Mutations in an antibody Fv against an RCK C-terminal domain-containing protein

An arginine near the end of a helix marked the middle of the site on this target, an RCK C-terminal domain-containing protein from Actinomycetota. Around it lay more arginines, aspartates and several nonpolar side chains. All structures and changes in binding described here were computed, and none was measured.

Target sequence: MADDGDDAHRELRRVVDRLRSMPLTRLGLHAVAARVLAQDLADRGADLAGHQRYVVPDVGDAAVGDQVAVTGRDLLVLTGPGDTQWLAGRLRDFRLDL

Starting Fv: VH: QVQLQESGPGLVKPSETLSLTCTVSGGSIDLEDYHWGWIRQPPGKGLEWIGSIFDIENTNYNPSLKSRVTISVDTSKNQFSLKMNSMTAADTAVYYCARIDPKFDFYNPLVPYNYLGYWGQGTLVTVSS VL: QSALTQPPSVSGAPGQRVAISCTGSSANIGAGAAVHWYQQLPRTAPKLLIYGNNKRPSGVPDRFSGSQSGTSASLVITGLQPEDEADYFCQSQDRNLRSTVFGTGTKVTVL

This is the structural model for those sequences.
């Protein structure tokens, strides 16, 4: 229901699955880009909510999938169903470079 | 309904390569967001993960088997396959293919799933001279 | 790589409650990876019984329930029926190796 038919929801699921499924050696090749993605999602969410931006902490490569999952979920809640084009595009571009 | 069916030889000689194929019906390997996996069970023993493939070419293998395992997809036949080199008697087992649901719970995003929702019926592979 | 530990067997009379433990480590269950359970009837393929620690697929009776705490999980069968005699396996993901790991298996015997 909430996780189907929406480009942004689908792209978030795909990105998170890939970041959680890669061996850690291979994930290390993408971890910096994944933290930048999580930070971009967090920044957009903070701006939409009217909150001060915060730094998504670097707690190791193994956590980047979780960080994208949480920041992406929070942003989707704030964005609403009709205004997700930026998020879907950002996630798709990241996924295609993996 | 998605259905999976293993096919391949039931007997393999020591040192030879096992080649198994899983045919998927009722769904499309290249259009779905699932992983496609292989599991084995020696007679009377437990389940051992072999590996999986997702997004056509991305593989994840059991580290203890990785050096002799290759999993691949043939989208034109809607099949995925297992090759396992250098077979020994210890590799005698029932081999299963399965569809793995890499569930992302939007309401609980910190809990990763990866459950095997659909299994093939299994095929016994015996390694014997 | 290491298996999740389960008792080799448990038994109960019809109508009784049995519990099957699944003990993992900080690398899998203790790292927050979900636990799934499979029932394997004699000479058949495993079948998904519980997923996501405590969720039942459609068609699985509510006398099957799952839970997780710390580095361990538990499958509980209440109102034990003769058809519940089977092998039961837990499964999770090793977060360090990022690979699937199964439990050692438990045979449930209905007396």
């Amino acid at each position: 229901m909430a996780d189907d038919g929406d480009d942004a929801h689908r792209e978030l699921r795909r990105v998170v699955d890939r970041l959680r499924s890669m061996p850690l050696t291979r994930l290390g090749l993408h971890a910096v880009a994944a933290r930048v993605l999580a930070q971009d999602l967090a920044d957009r969410g903070a701006d939409l909510a009217g909150h001060q931006r915060y730094v998504v902490p670097d707690v190791g490569d193994a956590a980047v999938g979780d960080q994208v999952a949480v920041t992406g979920r929070d942003l989707l809640v704030l964005t609403g169903p009709g205004d997700t084009q930026w998020l879907a595009g950002r996630l798709r571009d990241f996924r295609l470079d993996l | 309904q998605v259905q999976l069916q293993e096919s391949g030889p039931g007997l393999v000689k020591p040192s030879e390569t096992l080649s198994l194929t899983c045919t998927v019906s009722g769904g499309s390997i290249d259009l779905e967001d699932y992983h496609w996996g292989w599991i084995r069970q020696p007679p009377g023993k437990g389940l051992e993960w072999i590996g999986s493939i997702f997004d056509i070419e991305n593989t994840n293998y059991n580290p203890s088997l990785k050096s002799r395992v290759t999993i691949s997809v043939d989208t034109s036949k809607n099949q995925f396959s297992l090759k396992m080199n250098s077979m020994t008697a210890a590799d005698t087992a029932v081999y299963y293919c399965a569809r793995i649901d890499p569930k992302f719970d939007f309401y609980n995003p910190l809990v990763p799933y990866n459950y095997l929702g659909y299994w093939g019926q299994g095929t016994l592979v015996t390694v014997s001279s | 790589q290491s298996a999740l530990t389960q008792p080799p067997s448990v038994s109960g009379a019809p109508g009784q409650r049995v519990a099957i433990s699944c003990t993992g480590s900080s690398a899998n269950i203790g790292a927050g990876a979900a636990v799934h359970w499979y029932q394997q009837l004699p000479r058949t393929a495993p079948k998904l019984l519980i997923y996501g620690n405590n969720k039942r697929p459609s068609g699985v009776p509510d006398r099957f329930s799952g839970s997780q705490s710390g580095t361990s999980a538990s499958l509980v069968i209440t109102g034990l029926q003769p058809e519940d005699e089977a092998d039961y396996f837990c499964q999770s993901q090793d977060r360090n190796l990022r690979s699937t790991v199964f439990g050692t298996g438990t045979k449930v015997t209905v007396l």

Antibody residues carry the prefix HC (heavy chain) or LC (light chain) and are numbered sequentially along each chain; residues without a prefix belong to the target. The central arginine, R20, met HC P109, HC P112 and LC R98 in the starting model. HC CDR-H3 also reached the nonpolar residues, while CDR-H1 and CDR-H2 faced R14, D17, R18, S21 and R26. Each mutant was made from the best design so far, called the parent, and compared with it.

(1) The pair HC F104S + LC Q93L was predicted to underperform the parent. HC F104, in CDR-H3, had rested against L12, R13, V16 and A69, whereas LC Q93, in CDR-L3, had no stable contact. Serine is too short to cover the same surface, but the mutant could not be placed reliably on the target, and neither mutation could be blamed alone.

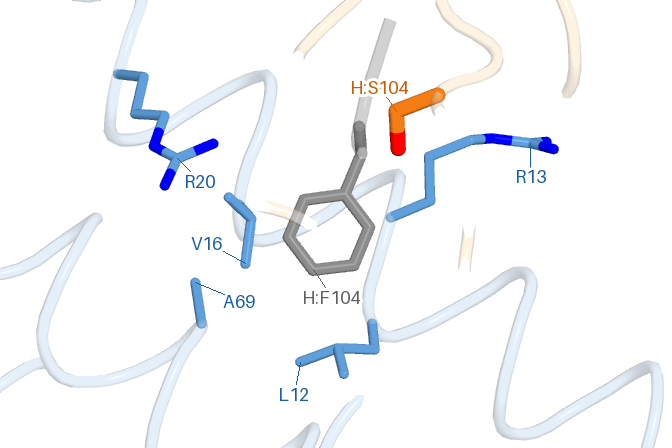
HC F104S beside target L12, R13, V16, R20 and A69, with the old side chain gray, the new one orange and target residues blue. Here and below, any dashes link polar atoms that lie close in one sampled model; some don't hold up in repeat predictions, and the text doesn't count them.

(2) The HC F54D + HC F104P mutant was predicted to bind far less tightly than the parent. HC F54, in CDR-H2, had lain against S21. Both mutations removed an aromatic ring from the interface, and proline also restricts the backbone, which may have distorted CDR-H3. No dependable model of the complex emerged to test this.

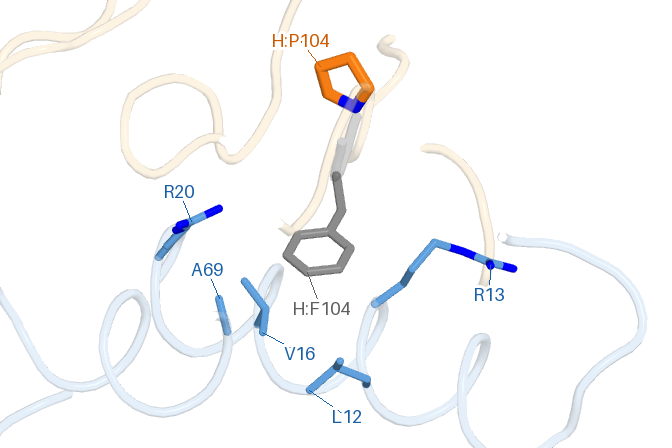
HC F104P, overlaid on the parent's pose, with target L12, R13, V16, R20 and A69.

(3) With HC H35N + LC R98I, the modelled complex seemed more loosely bound. HC H35, in CDR-H1, had touched and hydrogen-bonded to D17. LC R98, in CDR-L3, had lain along R20 and L24 and hydrogen-bonded to the backbone of L19, R20 and M22. Carbonyls exposed at the end of a helix suit an arginine, and isoleucine has no side-chain donor to offer them. This was a plausible cost, although the mutant's pose was uncertain.

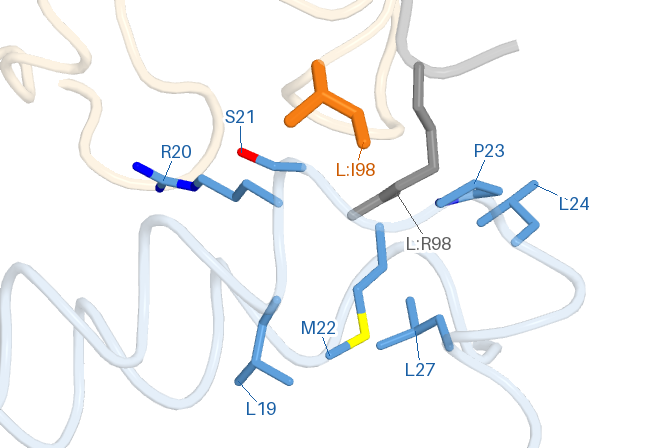
LC R98I, overlaid on the parent's pose, with target L19 to L24 and L27.

(4) The combination HC F104N + LC R98F fell short of the parent in predicted binding, again without a trustworthy pose. Asparagine offered less nonpolar surface to L12, V16 and A69. Phenylalanine at LC 98 supplied bulk but, like isoleucine, could not reproduce the arginine's hydrogen bonds. The two results together suggested a need for donors there, though neither isolated that position.

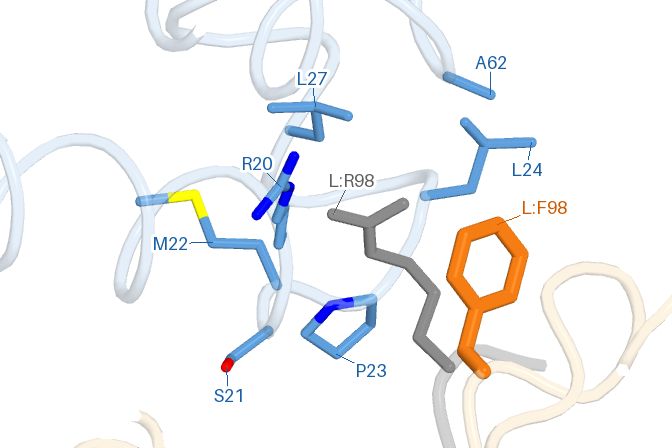
LC R98F with target R20 to L24, L27 and A62.

(5) The HC V111Q + LC N96D mutant was predicted to bind more tightly, and it became the parent. Neither original residue had held a lasting contact. HC Q111, in CDR-H3, only grazed R20, and LC D96, in CDR-L3, still made none. Added negative charge may have suited the arginine-rich site, but direct contacts did not explain the gain.

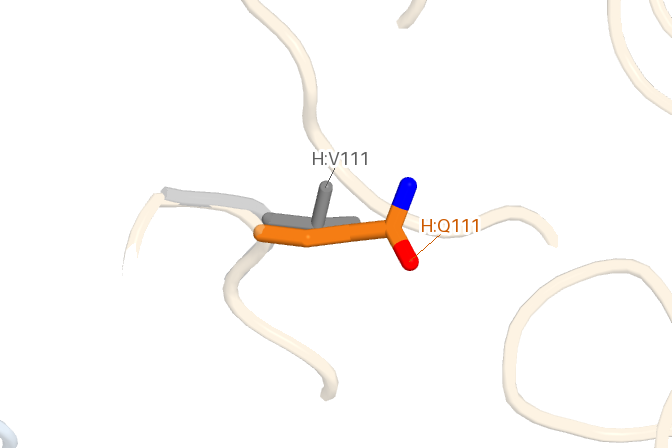
HC V111Q, with no target residue near enough to be drawn.

(6) With HC F54N + HC D55N, the modelled complex seemed much more loosely bound, and its arrangement was unresolved. In the parent, HC F54 had covered R18 and S21, while its CDR-H2 neighbour HC D55 leaned on R18 and formed a salt bridge with it. Two asparagines removed both the ring and the charge, probably leaving R18 without an effective partner.

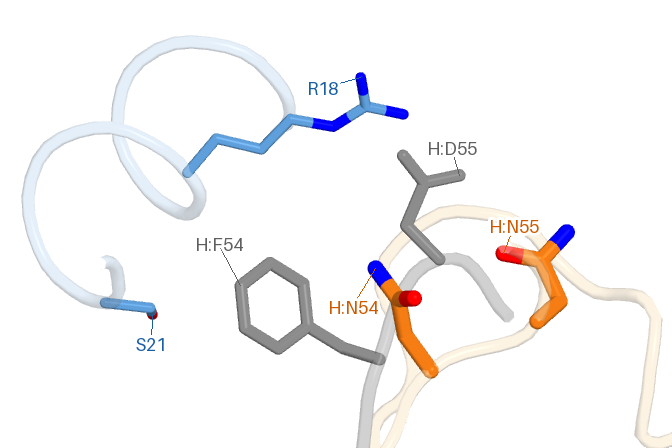
HC F54N + HC D55N, overlaid on the parent's pose, with target R18 and S21.

(7) The pair HC F54L + HC N58Y was predicted to underperform the parent by a wide margin. Leucine kept a nonpolar side chain opposite R18 and S21 but lacked a flat face, and tyrosine replaced the small CDR-H2 amide that had hydrogen-bonded to R26. No reliable pose was found. Aspartate, asparagine and leucine at HC 54 had each accompanied a large loss, which pointed to a role for the ring.

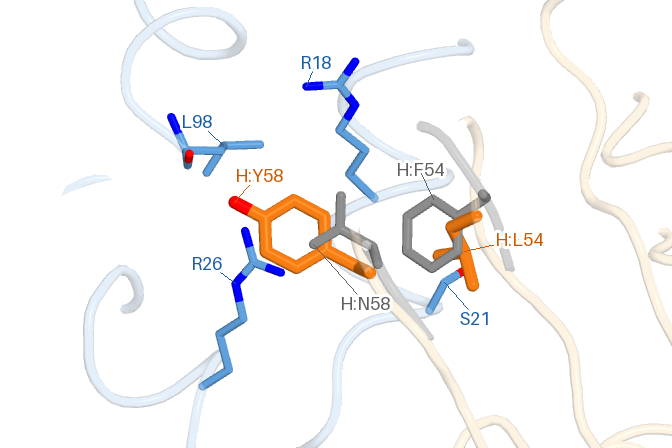
HC F54L + HC N58Y, overlaid on the parent's pose, with target R18, S21, R26 and L98.

(8) The HC F104E + HC G117A mutant was predicted to bind more tightly, and both mutations were carried forward. HC E104 gave up the ring's contacts with L12, R13, V16 and A69 and made no persistent ones of its own. HC 117, at the base of CDR-H3, had none before or after. Elsewhere, new salt bridges joined HC E32 to R14 and R95, and HC E57 to R26. The ring was thus dispensable. Glutamate may have offered an attraction to the arginines that serine, proline and asparagine could not, although the alanine may also have contributed.

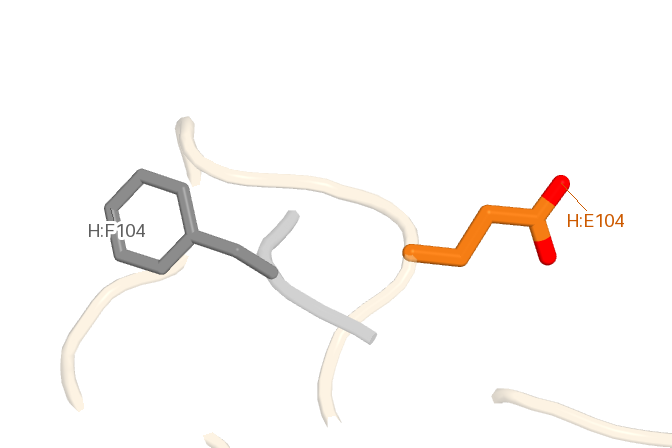
HC F104E, with the parent overlaid on the new pose and no target residue near enough to be drawn.

(9) With HC K103M + LC R95N, the modelled complex seemed about as tightly bound, and the parent was retained. HC K103, in CDR-H3, had merely brushed R13. LC R95, in CDR-L3, had formed a salt bridge with D66 while sitting close to the like charge of R20. Neither replacement kept a contact, so lost attraction and relieved repulsion may have cancelled. HC F106 also moved from R73 and L76 toward R13 and V16.

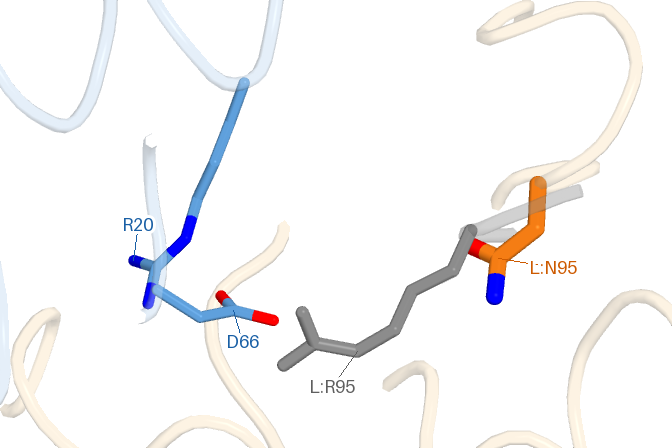
LC R95N with target R20 and D66.

(10) The combination HC D33Q + HC P109L fell far short of the parent in predicted binding. HC D33, in CDR-H1, had formed salt bridges with R13 and R14, and neutral glutamine held neither. HC L109 kept the proline's backbone hydrogen bond to R20, but lay against L12 and R13 instead of A69 and R73. The salt bridges from HC E32 to R95 and HC E57 to R26 also disappeared. Lost charge and a rearranged CDR-H3 probably both counted.

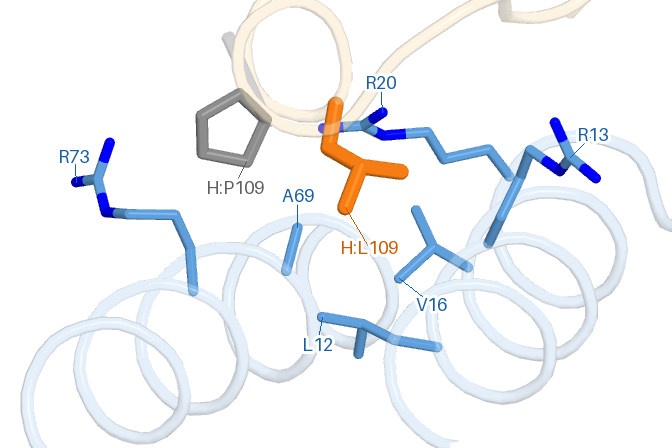
HC P109L with target L12, R13, V16, R20, A69 and R73.

(11) The HC E32G + HC K103T mutant was predicted to bind less tightly than the parent. HC E32, in CDR-H1, had rested on R14 and paired with both R14 and R95, whereas glycine only skimmed R14 and R18. Threonine lost the lysine's faint contact with R13. HC D30 picked up R14, but the HC E57 bridge to R26 broke and HC F106 left R73 and L76. Since HC K103 had been replaced without net cost in mutant 9, the missing carboxylate was the likelier cause.

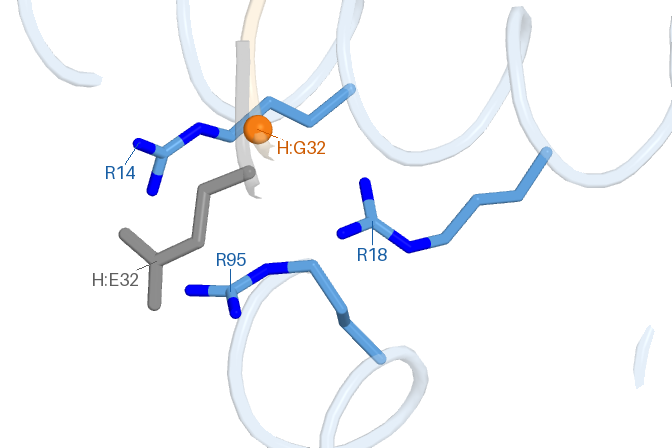
HC E32G with target R14, R18 and R95.

(12) With HC L31A + HC N114Y, the modelled complex seemed more loosely bound. Alanine lost a marginal CDR-H1 contact with R18. In CDR-H3, HC N114 had lightly touched D17 and S21, and the tyrosine hydrogen-bonded to D17. However, the Fv shifted, separating HC E32 from R95 and HC N58 from R26, and ending the packing of HC H35 on D17. The new bond and some fresh packing apparently did not repay those losses.

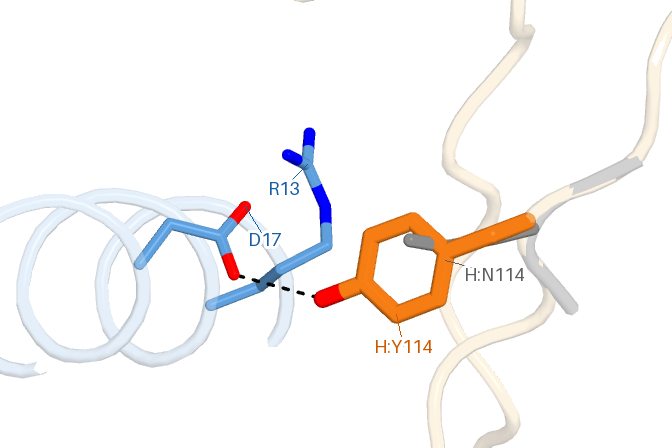
HC N114Y, with the parent overlaid on the new pose, beside target R13 and D17.

(13) The pair HC D55L + HC L110W was predicted to underperform the parent severely. Leucine could not preserve the salt bridge from HC D55 to R18. In CDR-H3, HC L110 had fitted against D66 and V70, where the much larger tryptophan may have lacked room. The mutant's placement was too uncertain to confirm any crowding.

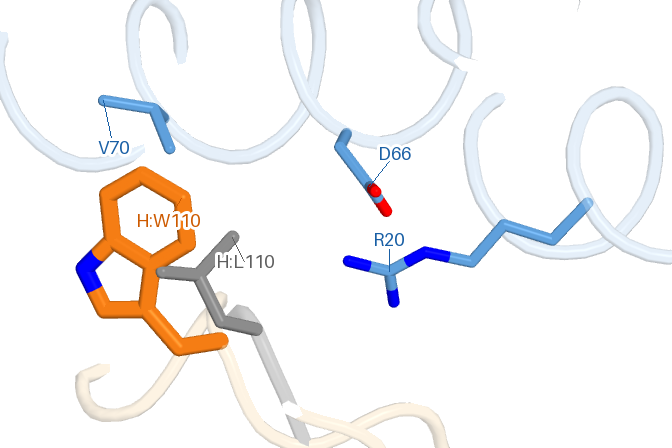
HC L110W with target R20, D66 and V70.

(14) The HC D33N + HC N114S mutant was predicted to bind less tightly than the parent. Asparagine nearly matches aspartate in shape, yet the salt bridges to R13 and R14 dwindled to glancing contacts. Serine lost the light touch on D17 and S21. Taken with the glutamine in mutant 10, this suggested that HC 33 needed a charge and that a polar amide was insufficient.

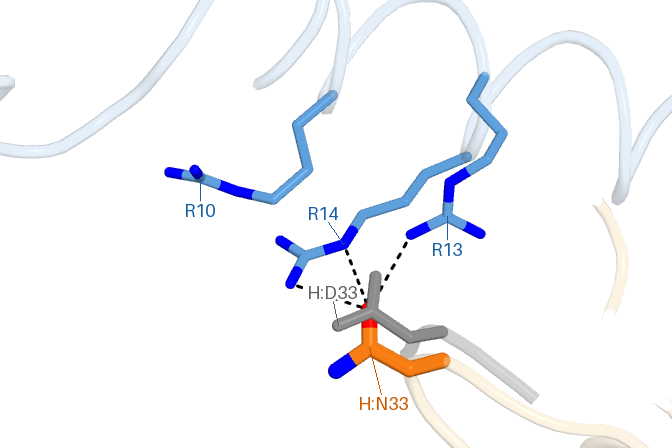
HC D33N with target R10, R13 and R14.

(15) With HC D55N + HC F106Y, the modelled complex seemed far more loosely bound and had no well-defined pose. The charge facing R18 was removed again. HC F106, in CDR-H3, had nestled against H9, R73 and L76, where an added hydroxyl might have been costly to bury. Every mutant lacking HC D55 had fared much worse, so that mutation could have been responsible by itself.

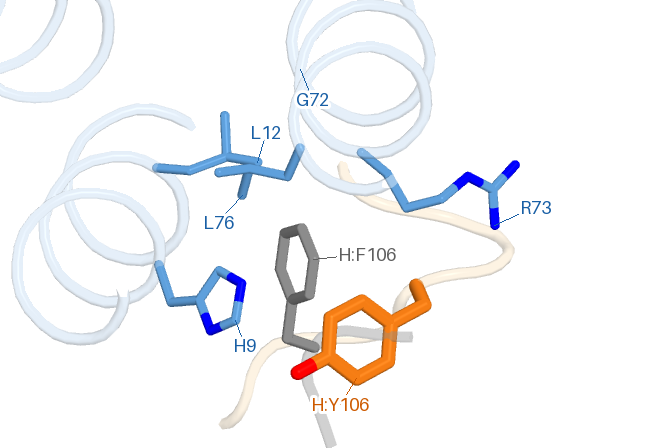
HC F106Y, overlaid on the parent's pose, with target H9, L12, G72, R73 and L76.

(16) The combination HC Y113I + HC Y115F was predicted to outperform the parent by a wide margin, and it became the new parent. Neither CDR-H3 position had a stable contact with the target before or after. Elsewhere, HC E104 came to rest against V16, and LC R98 added a hydrogen bond to the backbone of A62. The more nonpolar side chains may have settled the loop into a better shape, but the contacts alone did not account for so large a gain.

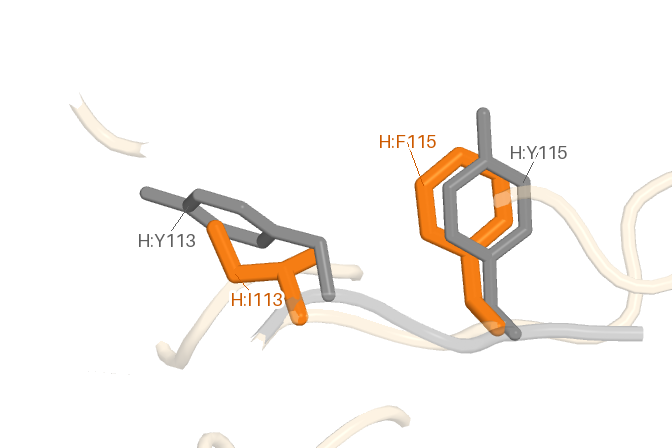
HC Y113I + HC Y115F, with no target residue near enough to be drawn.

(17) The HC P102W + HC P112F mutant was predicted to bind less tightly than the parent. These CDR-H3 prolines had lain against D17 and R20, respectively, and both contacts survived. Tryptophan added packing on R13 and R14 and a backbone hydrogen bond to R13. However, HC D33 lost its bridge to R13 and HC F54 lost its hold on R18, although HC D55 regained a bridge there. The larger rings probably displaced useful interactions, and the loop may have missed the prolines' rigidity.

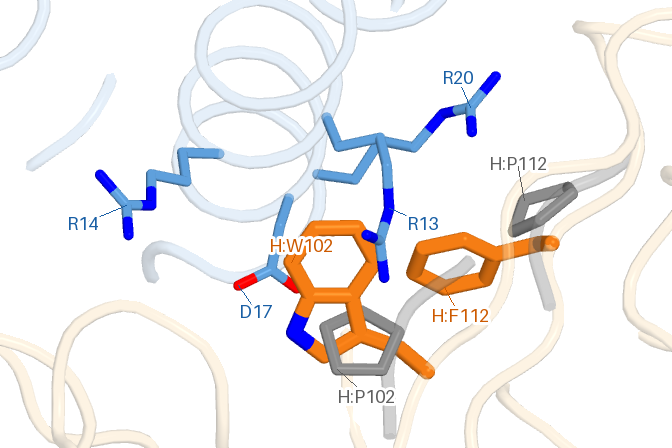
HC P102W + HC P112F with target R13, R14, D17 and R20.

(18) With HC E32G + HC P109A, the modelled complex seemed much more loosely bound. Glycine traded the salt bridges with R14 and R95 for a backbone hydrogen bond to R14. Alanine lost the proline's packing on A69, V70 and R73 and its backbone bond to R20. New bridges from HC D30 and HC D33 to R10, and from HC D30 to R14, did not compensate. The loss exceeded that of mutant 11, which hinted at a cost for HC P109A, although the parents differed.

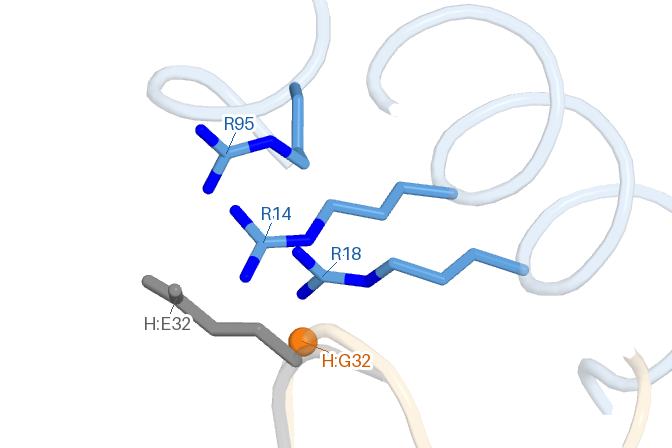
HC E32G with target R14, R18 and R95.

The best design overall was mutant 16, carrying HC F104E + HC V111Q + HC Y113I + HC Y115F + HC G117A + LC N96D. It was predicted to bind far more tightly than the starting Fv, and its interface was modelled with confidence.

Final Fv: VH: QVQLQESGPGLVKPSETLSLTCTVSGGSIDLEDYHWGWIRQPPGKGLEWIGSIFDIENTNYNPSLKSRVTISVDTSKNQFSLKMNSMTAADTAVYYCARIDPKEDFYNPLQPINFLAYWGQGTLVTVSS VL: QSALTQPPSVSGAPGQRVAISCTGSSANIGAGAAVHWYQQLPRTAPKLLIYGNNKRPSGVPDRFSGSQSGTSASLVITGLQPEDEADYFCQSQDRDLRSTVFGTGTKVTVL

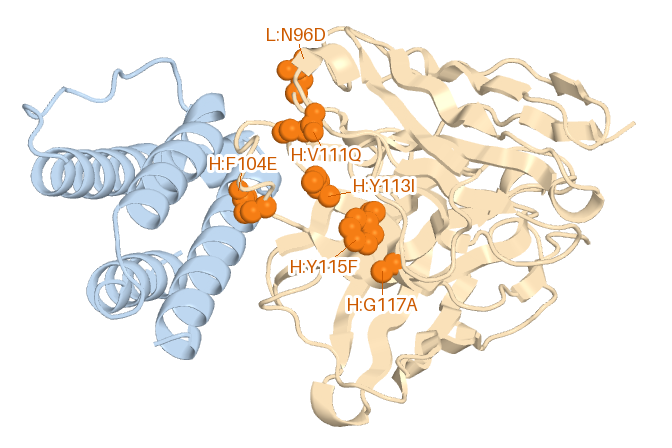
The final complex, with the target pale blue, the Fv pale orange and the side chains that differ from the start as orange spheres.

Against this target, the predictions favored carboxylates facing the arginines: HC E32 at R14 and R95, HC D33 at R13 and R14, and HC E104, which in the final model paired with R20 and lay against R13 and V16. They also favored keeping HC D55 near R18, although that salt bridge was absent from the final model. The preferred polar partners were HC H35 for D17, HC N58 for R26 and LC R98 for the backbone around R20.

The predicted packing favored moderate, well-fitted side chains: HC F54 on R18 and S21, HC F106 on H9, R73, L76 and V77, HC L110 on D66 and V70, and prolines at HC 102, 109 and 112. Gains also came from CDR-H3 positions away from the target, notably with isoleucine at HC 113 and phenylalanine at HC 115. The changes to avoid were neutralizing the acids, replacing LC R98 with a nonpolar residue, removing the HC F54 ring or the prolines, and enlarging residues already in contact. Because every mutation came with a partner, these preferences for single positions remained inferences.